Improving a nanobody against a DUF3846 domain protein, one step at a time

The target is a DUF3846 domain-containing protein from the bacterium Paludisphaera; the sequence used may be one domain of it. The binder is a nanobody, a single antibody domain that reaches its target mainly through three loops, CDR1, CDR2 and CDR3. All the structures and binding outcomes below are calculated, and none has been measured in a laboratory. Residues are counted straight along each chain, not by an antibody numbering scheme.

Target sequence: MGKKSIKRIVVLIVPVGGEPYPAEIKDGCDGWQEAIGSRSFDMVGVGPGVFIVCADDYHGLDDRPNGCGLYGPYFFVKVDANGHSRSLTEAQLEKCRRYWEARRHVAPPTPAEIDGSGKVFSFSLGSPEHDAYVRARRREAEDRRRFWESL

Starting nanobody sequence: QVQLQESGGGLVQAGGSLRLSCAASGTDFALSLMGWYRQAPGKERELVAGITLPFITRYADSVKGRFTISRDNAKNTVYLQMNSLKPEDTAVYYCAVSPEGGSFRERSFDYWGQGTQVTVSS

This is the structural model for those sequences.
């Protein structure tokens, strides 16, 4: 009986309280769970095709601040244009480390700030308030892209 | 320019099924956060389901086990399969996308569709 191979990929692990380090992990849910201790994932875009994978349940499992505006352990990963996870190249590992170095002291939002962020969906679609929210989100995305490119 | 077009809404009897589609154009959505929201008359808009990678999904508690979100990156399309529909599911359903990678907790949807009406009669 043929055994289905589990692809392994190179990522940059950010442990709580430590320096980032490159590691091979199993691609997919089990490998990601081993890396961050949760199956409830979120992804934060940091550059073209580069994401941080973090726990969605930071209030319940690991509430230790860990830089980059996040709680608990997380990792950087490459995702290709087809949505498949890929190994970070050596150059991308270095760029992810620089990203982390620049943001290692950025505190995560408090529980009250997180709870309050959903107020945008009390605004009607097309209202001035919702339009302002959308413009702010687009500006933040553009600023993140520019920052990544400067590294 | 990013455009989202919902389809698949309509009138259905309680207990029935509908499949919503949202075709996206104007950008590459393989890396995007995509979601379905709904708004009933007099109610606030609420997240129904969201997806990034196939194993990274979220559902409102009220639809878990009945609704399934999926995506077809080759067609730049996200789907919402709605089974066991209830009158309480009656709403306008909106597709939303964040093409540059957002997170569910930051609610970072940049583009919204026009909406498609779903009406569930008893």
């Amino acid at each position: 009986m043929g055994k289905k191979s589990i692809k392994r990929i190179v990522v940059l692990i950010v442990p709580v309280g430590g320096e980032p380090y490159p590691a091979e992990i199993k691609d997919g849910c089990d490998g990601w769970q081993e890396a961050i201790g949760s199956r409830s994932f979120d992804m934060v875009g940091v550059g073209p095709g580069v994401f941080i994978v973090c726990a969605d349940d930071y209030h319940g499992l690991d509430d230790r601040p860990n830089g980059c505006g996040l709680y608990g352990p997380y990792f950087f990963v490459k995702v290709d244009a087809n949505g498949h996870s890929r190994s970070l190249t050596e150059a991308q590992l270095e760029k992810c480390r620089r990203y982390w170095e620049a943001r290692r002291h950025v505190a995560p939002p408090t529980p009250a700030e997180i709870d309050g962020s959903g107020k945008v969906f009390s605004f009607s679609l097309g209202s001035p308030e919702h339009d302002a929210y959308v413009r702010a989100r687009r500006r933040e995305a553009e600023d993140r892209r520019r920052f990544w490119e400067s590294l | 320019q990013v455009q989202l077009q919902e389809s698949g809404g309509g009138l259905v009897q309680a207990g029935g099924s509908l499949r919503l589609s949202c075709a996206a154009s104007g950008t590459d959505f393989a890396l995007s956060l995509m979601g379905w929201y709904r708004q009933a008359p007099g109610k606030e808009r609420e997240l129904v389901a969201g997806i990034t990678l196939p194993f990274i999904t979220r559902y409102a508690d009220s639809v878990k086990g009945r609704f399934t979100i999926s995506r077809d990156n080759a067609k730049n399309t996200v789907y919402l399969q709605m089974n066991s529909l209830k009158p309480e599911d009656t709403a306008v359903y909106y597709c939303a996308v964040s093409p540059e990678g957002g997170s569910f907790r930051e609610r970072s949807f940049d583009y919204w569709g026009q909406g498609t009406q779903v009406t569930v009669s008893s």

In the starting model, CDR2 lies on a greasy patch of the target. Leu53, Phe55 and Ile56 of the binder cover the target's Trp32, Phe41 and Met43, and Leu31 from CDR1 adds contacts with the target's Phe51 and Val79. At the edge of this patch, binder Arg58 forms a salt bridge with target Asp56. CDR3 lies along a more charged surface, where binder Glu100 pairs with target Arg145, binder Glu106 pairs with target Arg137, and binder Asp110 and Tyr111 rest on target Arg138. The framework also takes part: binder Arg45 and Trp112 meet the target's Phe121 and Leu125.

Each step below makes one or more mutations in the parent, which is the best design so far. A mutant replaces the parent only if it is predicted to bind better.

The first step is L53W, in CDR2. In the parent, Leu53 sits against target Trp32 and Met43. L53W probably impairs binding, so the parent stays. Trp53 still touches Met43 but leaves Trp32, leaning instead on Val79, Gly83, His84 and Ser85. The likely reason is size: the large ring system seems too bulky for the place where leucine sits.

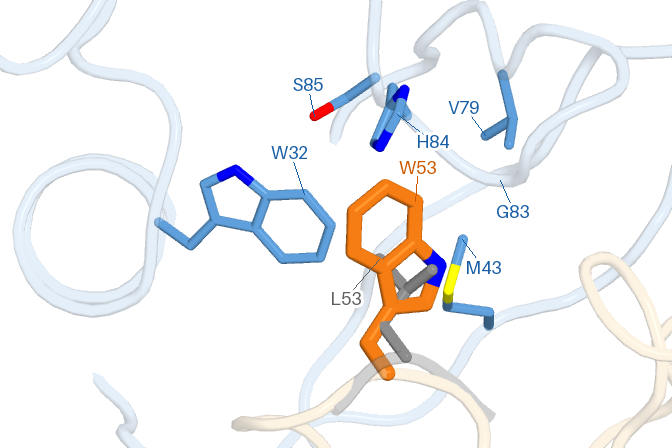
L53W, with the old side chain in gray, the new one in orange and the target's Trp32, Met43, Val79, Gly83, His84 and Ser85 in blue. The close-ups each come from a single predicted structure, whose polar contacts are dashed; the description keeps to bonds found in a majority of the models.

The next step is D28I/D110E. Asp28, in CDR1, has no steady contact with the target. Asp110, late in CDR3, lies against target Arg138 and hydrogen-bonds to it through its backbone. The D28I/D110E mutant should bind the target about as the parent does, so the parent stays. Ile28 still touches nothing steadily, while Glu110 keeps the backbone bond and also reaches Arg137. Glutamate carries the same charge as aspartate, which may be why the change is so mild.

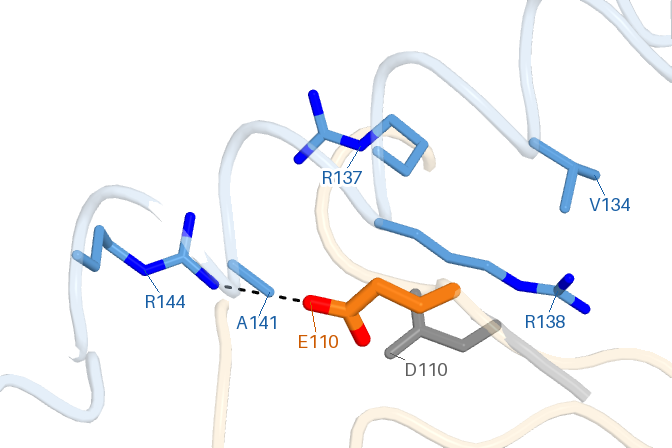
D110E beside the target's Val134, Arg137, Arg138, Ala141 and Arg144.

Now four mutations arrive together: F55I/I56L/R58Y/S103Q. Phe55 covers target Gly28, Cys29, Trp32 and Phe41, and Ile56 covers Trp32, Phe41 and Met43. Arg58 holds Asp56 by a salt bridge and also hydrogen-bonds to Ser40 and to the backbone of Phe41. Ser103, in CDR3, hydrogen-bonds to Asp42. Outcome for F55I/I56L/R58Y/S103Q: binder likely much looser than the parent, which is kept. The model finds no reliable placement for this mutant, so its contacts cannot be read. Tyrosine lacks the positive charge that arginine offers Asp56, which may contribute, but the four changes cannot be separated.

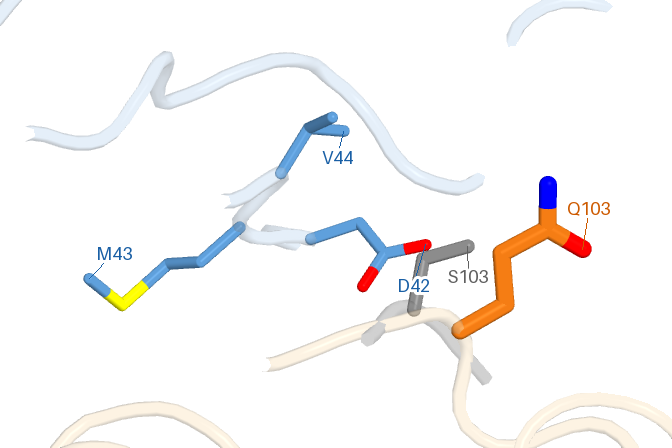
S103Q, laid onto the earlier design's pose, near the target's Asp42, Met43 and Val44.

The next step is R107N, in CDR3. Arg107 touches target Gly118 and Phe121, and its backbone hydrogen-bonds to Tyr133. Once R107N is introduced, the interaction between this binder and the target is predicted to persist nearly unaltered, and the parent stays. Asn107 gives up Gly118 but keeps Phe121 and the bond to Tyr133. That bond comes from the backbone, so it can survive a change of side chain, which probably explains the tolerance.

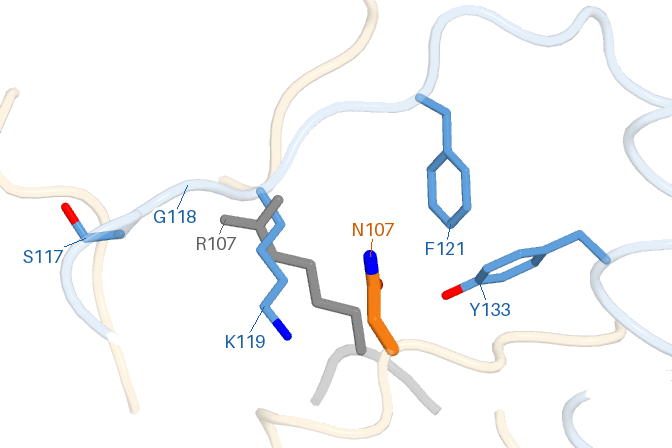
R107N near the target's Ser117, Gly118, Lys119, Phe121 and Tyr133.

A30F/E100I pairs a CDR1 mutation with a CDR3 one. Ala30 touches target Asn82, and Glu100 forms the salt bridge with Arg145. It is through A30F/E100I that the binder is modified, and its predicted affinity for the target falls; the parent stays. Phe30 gains Phe51, Asp80 and Ala81, while Ile100 only grazes Ala141 and Arg144 and has no charge to offer Arg145. The contacts do not show which mutation does the harm, but they do show that a larger side chain with more neighbors is no guarantee of better binding.

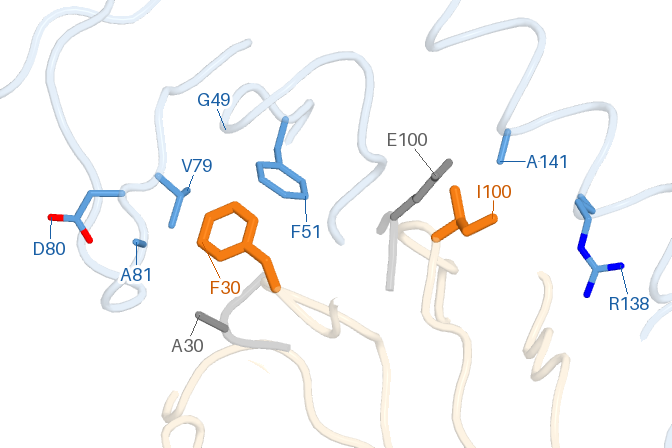
A30F and E100I, with the target's Gly49, Phe51, Val79, Asp80, Ala81, Arg138 and Ala141.

Next comes F55V/S103Q/R107F/D110E. The parent residues are as described: Phe55 on the greasy patch, Ser103 bonded to Asp42, Arg107 by Gly118, Phe121 and Tyr133, and Asp110 on Arg138. Mutant F55V/S103Q/R107F/D110E; target binding diminished, according to the prediction. The parent stays. Val55 keeps Cys29 and Trp32 but loses Gly28 and Phe41. Gln103 rests on Asp42 and Val44, Phe107 keeps Gly118 and the backbone bond to Tyr133, and Glu110 moves to Arg137. Valine is much smaller than phenylalanine, so lost coverage at position 55 is a plausible cause, though not an isolated one.

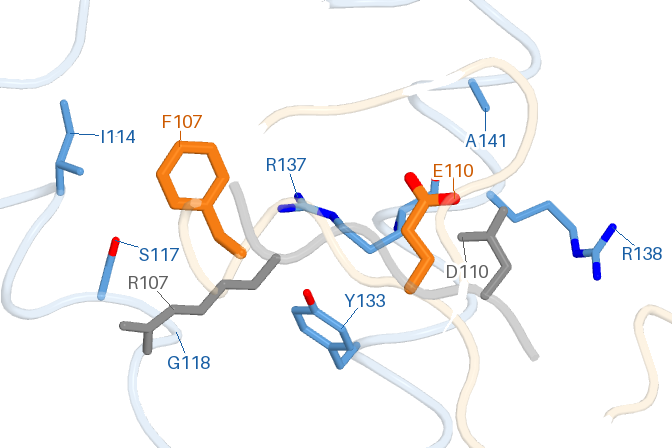
R107F and D110E, with the target's Ile114, Ser117, Gly118, Tyr133, Arg137, Arg138 and Ala141.

The next step, A30G/L53G/I56S/Y111F, mostly trims side chains. Ala30 touches Asn82, Leu53 and Ile56 cover the greasy patch, and Tyr111, at the end of CDR3, lies on Arg138. A30G/L53G/I56S/Y111F probably impairs binding, and the parent stays. Gly30 has no steady contact, Gly53 just brushes Met43, and Ser56 just brushes Ser40 and Phe41, while Phe111 still lies on Arg138. The patch around Trp32 and Met43 is nonpolar, so losing two greasy side chains there is the likeliest reason.

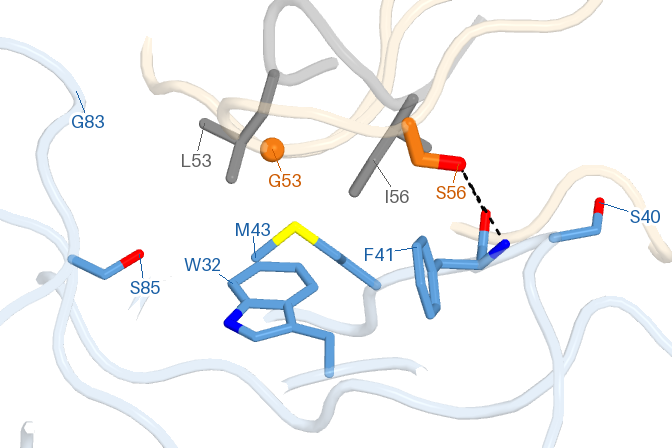
L53G and I56S, with the target's Trp32, Ser40, Phe41, Met43, Gly83 and Ser85.

Y111F is now tried alone. It removes only the hydroxyl group of Tyr111, whose ring lies on target Arg138. The Y111F mutant should bind the target about as the parent does, and the parent stays. Phe111 remains on Arg138, which suggests that the aromatic ring matters more here than the hydroxyl.

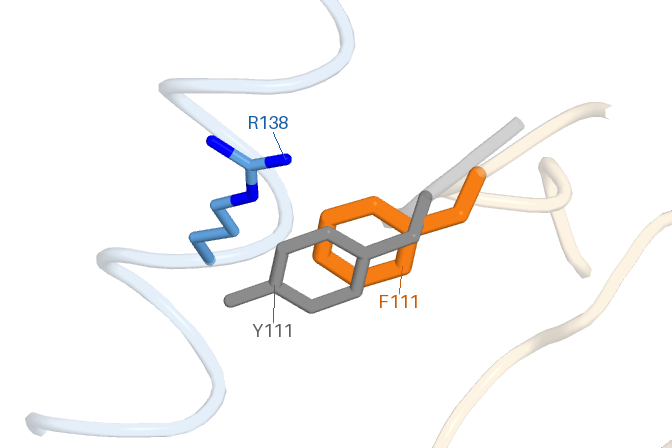
Y111F beside the target's Arg138.

The next step is T52V, in CDR2. Thr52 sits at the margin of the greasy patch, only just meeting target Met43. Outcome for T52V: binder likely tighter than the parent. T52V is carried forward as the new parent. Val52 now rests firmly on Met43. Valine is about the size of threonine but lacks its polar hydroxyl, so it probably suits this nonpolar neighbor better.

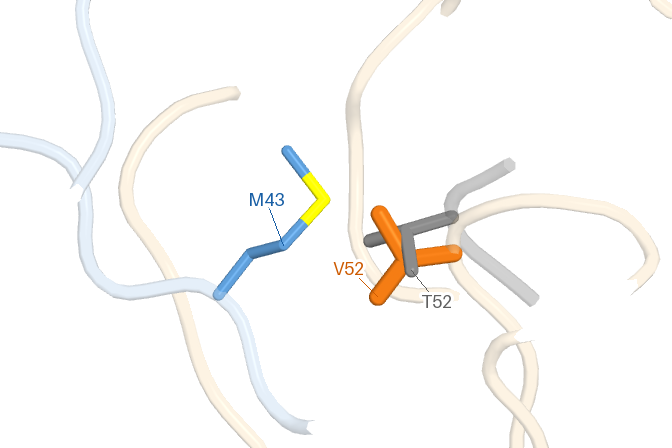
T52V beside the target's Met43.

P54K changes the CDR2 residue between Leu53 and Phe55. Pro54 has no steady contact with the target. Once P54K is introduced, the interaction between this binder and the target is predicted to weaken, so the T52V parent stays. Lys54 touches nothing steadily either. Nearby, Phe55 loses target Gly28, but the contacts do not really explain the result.

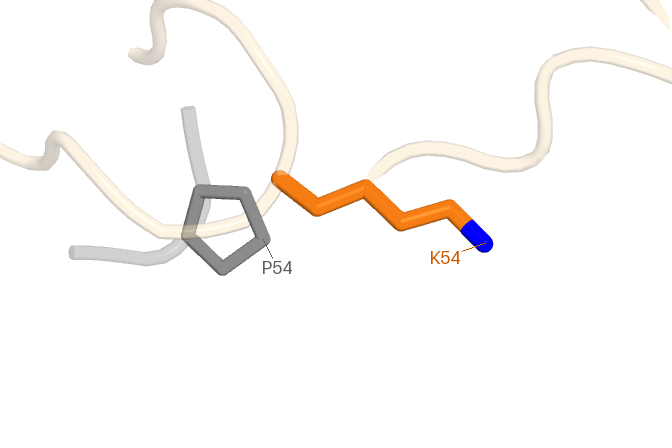
P54K, at a position with no target residue close enough to be drawn.

L31N/R58K/E106K/S108N spans all three loops. In the current parent, Leu31 covers Phe51 and Val79, Arg58 pairs with Asp56 and touches target Tyr58, Glu106 pairs with Arg137, and Ser108 touches Tyr133 and bonds to it through its backbone. It is through L31N/R58K/E106K/S108N that the binder is modified, and its predicted affinity for the target falls. The parent stays. Asn31 keeps its neighbors, Lys58 keeps the salt bridge, and Asn108 keeps Tyr133 and adds Phe121. Lys106, however, abandons Arg137 and pairs with Asp42. Reversing the charge beside Arg137 is a likely cost, though the mutations were not tested separately.

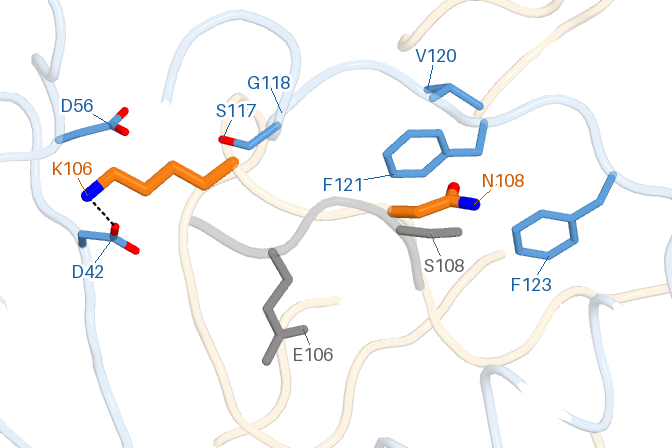
E106K and S108N, with the target's Asp42, Asp56, Ser117, Gly118, Val120, Phe121 and Phe123.

The next step is L53S/S103K/F104Y/S108I. Leu53 covers Trp32, Met43 and Gly83. Ser103 touches Val44, Phe104 touches Asp42 and bonds to it through its backbone, and Ser108 does the same with Tyr133. Mutant L53S/S103K/F104Y/S108I; predicted target binding greatly diminished, and the parent stays. The model again offers no trustworthy placement, so no new contacts can be described. Polar Ser53 is a poor match for the nonpolar patch and may play a part, but the four changes remain tangled.

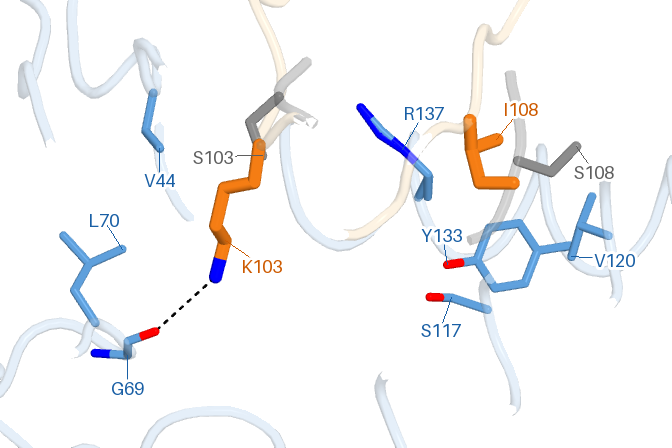
S103K and S108I, with the target's Val44, Gly69, Leu70, Ser117, Val120, Tyr133 and Arg137.

R58W/E106Q alters two charged residues. Arg58 pairs with Asp56, and Glu106 pairs with Arg137. R58W/E106Q probably impairs binding severely, so the parent stays. Trp58 finds no steady contact, and Gln106 merely skims Ser117. Neither new side chain is charged, so both salt bridges vanish, which is the likely reason; how much each contributes is unknown.

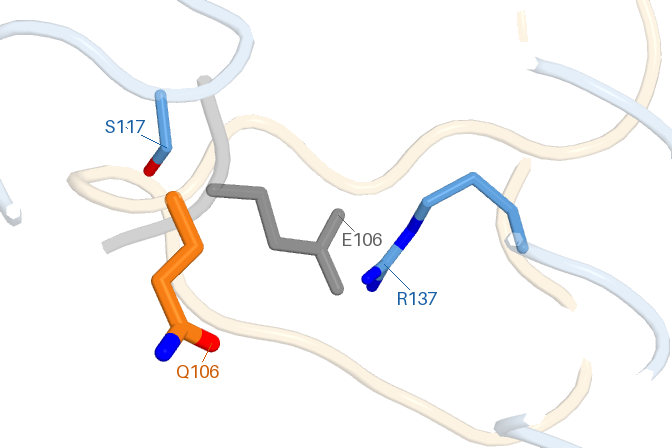
E106Q, with the target's Ser117 and Arg137.

S103P is a single mutation in CDR3, where Ser103 touches target Val44. The S103P mutant should bind the target far less avidly than the parent does, and the parent stays. Pro103 only skims Asp42 and Met43, the whole binder shifts its pose, and Glu106 loses its salt bridge with Arg137. The contacts do not say why the pose moves.

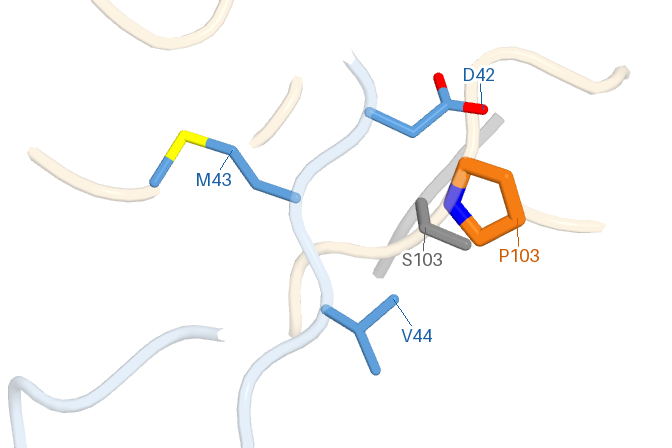
S103P, with the target's Asp42, Met43 and Val44.

I56V/S103P/D110E/Y111W combines that same proline with three other mutations. Ile56 covers Trp32, Phe41 and Met43, Ser103 touches Val44, Asp110 pairs with Arg137, and Tyr111 both lies on Arg138 and hydrogen-bonds to it. Outcome for I56V/S103P/D110E/Y111W: binder likely tighter than the parent. All four mutations are carried forward with T52V. Val56 keeps all three neighbors, and Pro103 now rests on Asp42 and Val44. Glu110 lies against Arg137 and Arg138, and Trp111 stays on Arg138. Tryptophan's broader aromatic face may help there, but no single mutation can claim the gain. Proline at 103, harmful alone, is evidently acceptable in this company.

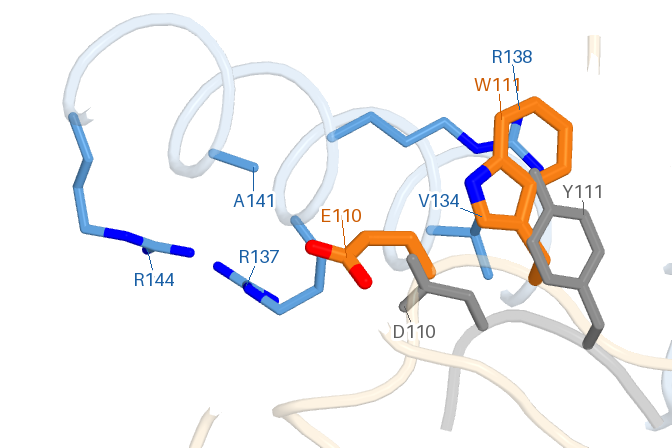
D110E and Y111W, with the target's Val134, Arg137, Arg138, Ala141 and Arg144.

V56L returns to the greasy patch, where Val56 covers Trp32, Phe41 and Met43. Once V56L is introduced, the interaction between this binder and the target is predicted to weaken greatly, and the parent stays. Leu56 keeps Phe41 and Met43 but loses Trp32, and neighboring Phe55 loses Phe41. Leucine is larger than valine, and the space here is probably too tight for it.

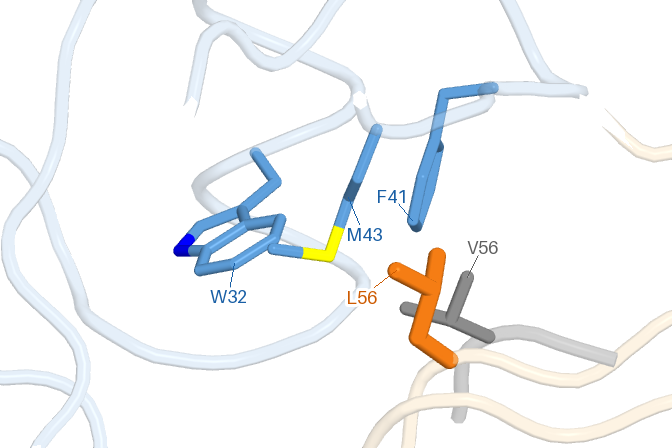
V56L, with the target's Trp32, Phe41 and Met43.

E100A/G102N changes two CDR3 positions. Glu100 forms a salt bridge with Arg145, touches Ala141 and shares a backbone-to-backbone hydrogen bond with Gly45. Gly102 shares one with Met43. It is through E100A/G102N that the binder is modified, and its predicted affinity for the target rises. Both mutations join the parent. Ala100 hardly meets Ala141, while Asn102 makes light contacts with Met43, Arg137, Arg138, Ala141 and Arg144. Glycine has no side chain, so asparagine may help simply by offering one, but the pair was not split. The salt bridge to Arg145, at least, appears dispensable in this setting.

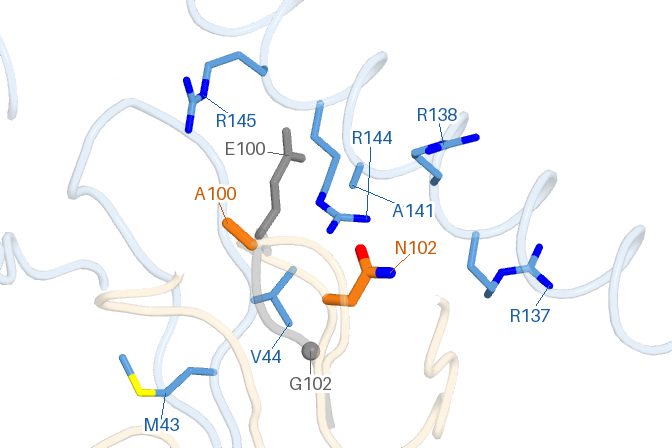
E100A and G102N, with the target's Met43, Val44, Arg137, Arg138, Ala141, Arg144 and Arg145.

V56I/E110D restores two residues of the starting design. In the current parent, Val56 covers Phe41 and Met43, while Glu110 pairs with Arg138 and also touches Val134. Mutant V56I/E110D; target binding diminished, again as a prediction, so the parent stays. Ile56 regains Trp32, and Asp110 keeps the salt bridge but loses Val134. Val52 also loses Met43. Aspartate is shorter than glutamate, so its smaller reach may matter, though the two changes cannot be told apart.

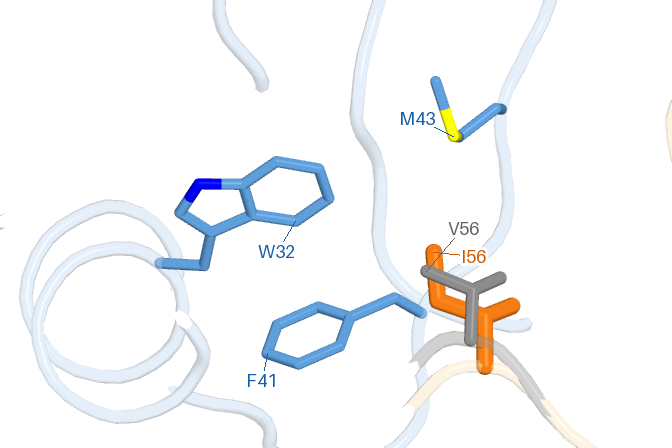
V56I, with the target's Trp32, Phe41 and Met43.

The best design is therefore the parent of that step. It carries T52V, I56V, E100A, G102N, S103P, D110E and Y111W, and it is predicted to bind far better than the starting nanobody.

Best nanobody sequence: QVQLQESGGGLVQAGGSLRLSCAASGTDFALSLMGWYRQAPGKERELVAGIVLPFVTRYADSVKGRFTISRDNAKNTVYLQMNSLKPEDTAVYYCAVSPAGNPFRERSFEWWGQGTQVTVSS

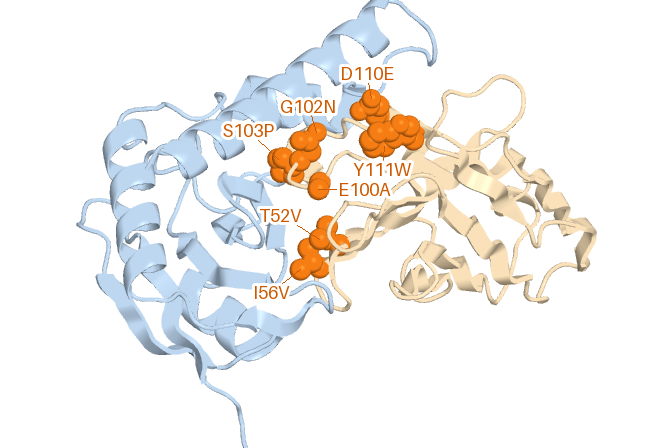
The whole complex, with the target in pale blue, the binder in pale orange and the side chains that differ from the start as orange spheres.

What does this target want from a binder? The predictions favor a snug, nonpolar CDR2 against Trp32, Phe41 and Met43. Position 52 gains from valine. Position 53 favors leucine: tryptophan does worse alone, and glycine and serine appear only in groups that lose. Position 55 favors phenylalanine, since isoleucine and valine also appear only in losing groups. Position 56 suits valine, and leucine there is strongly disfavored. Proline is best kept at 54, although it touches nothing.

Charge matters around this patch. The predictions favor arginine at 58, facing Asp56, and glutamate at 106, near Arg137; every replacement tried at either position belongs to a losing group. At 110, an acid suits Arg138, with glutamate in the best design. At 111, an aromatic ring is wanted: tyrosine and phenylalanine look equal, and tryptophan belongs to a winning group.

Elsewhere in CDR3, position 107 tolerates asparagine, and alanine at 100 with asparagine at 102 is favored as a pair. Proline at 103 calls for caution, because it hurts alone yet sits in the best design.

The things to avoid are oversized or polar side chains in the greasy patch, and loss or reversal of charge at 58 and 106. It is also unwise to judge a mutation by its number of contacts, or to assume that its effect will be the same in every parent.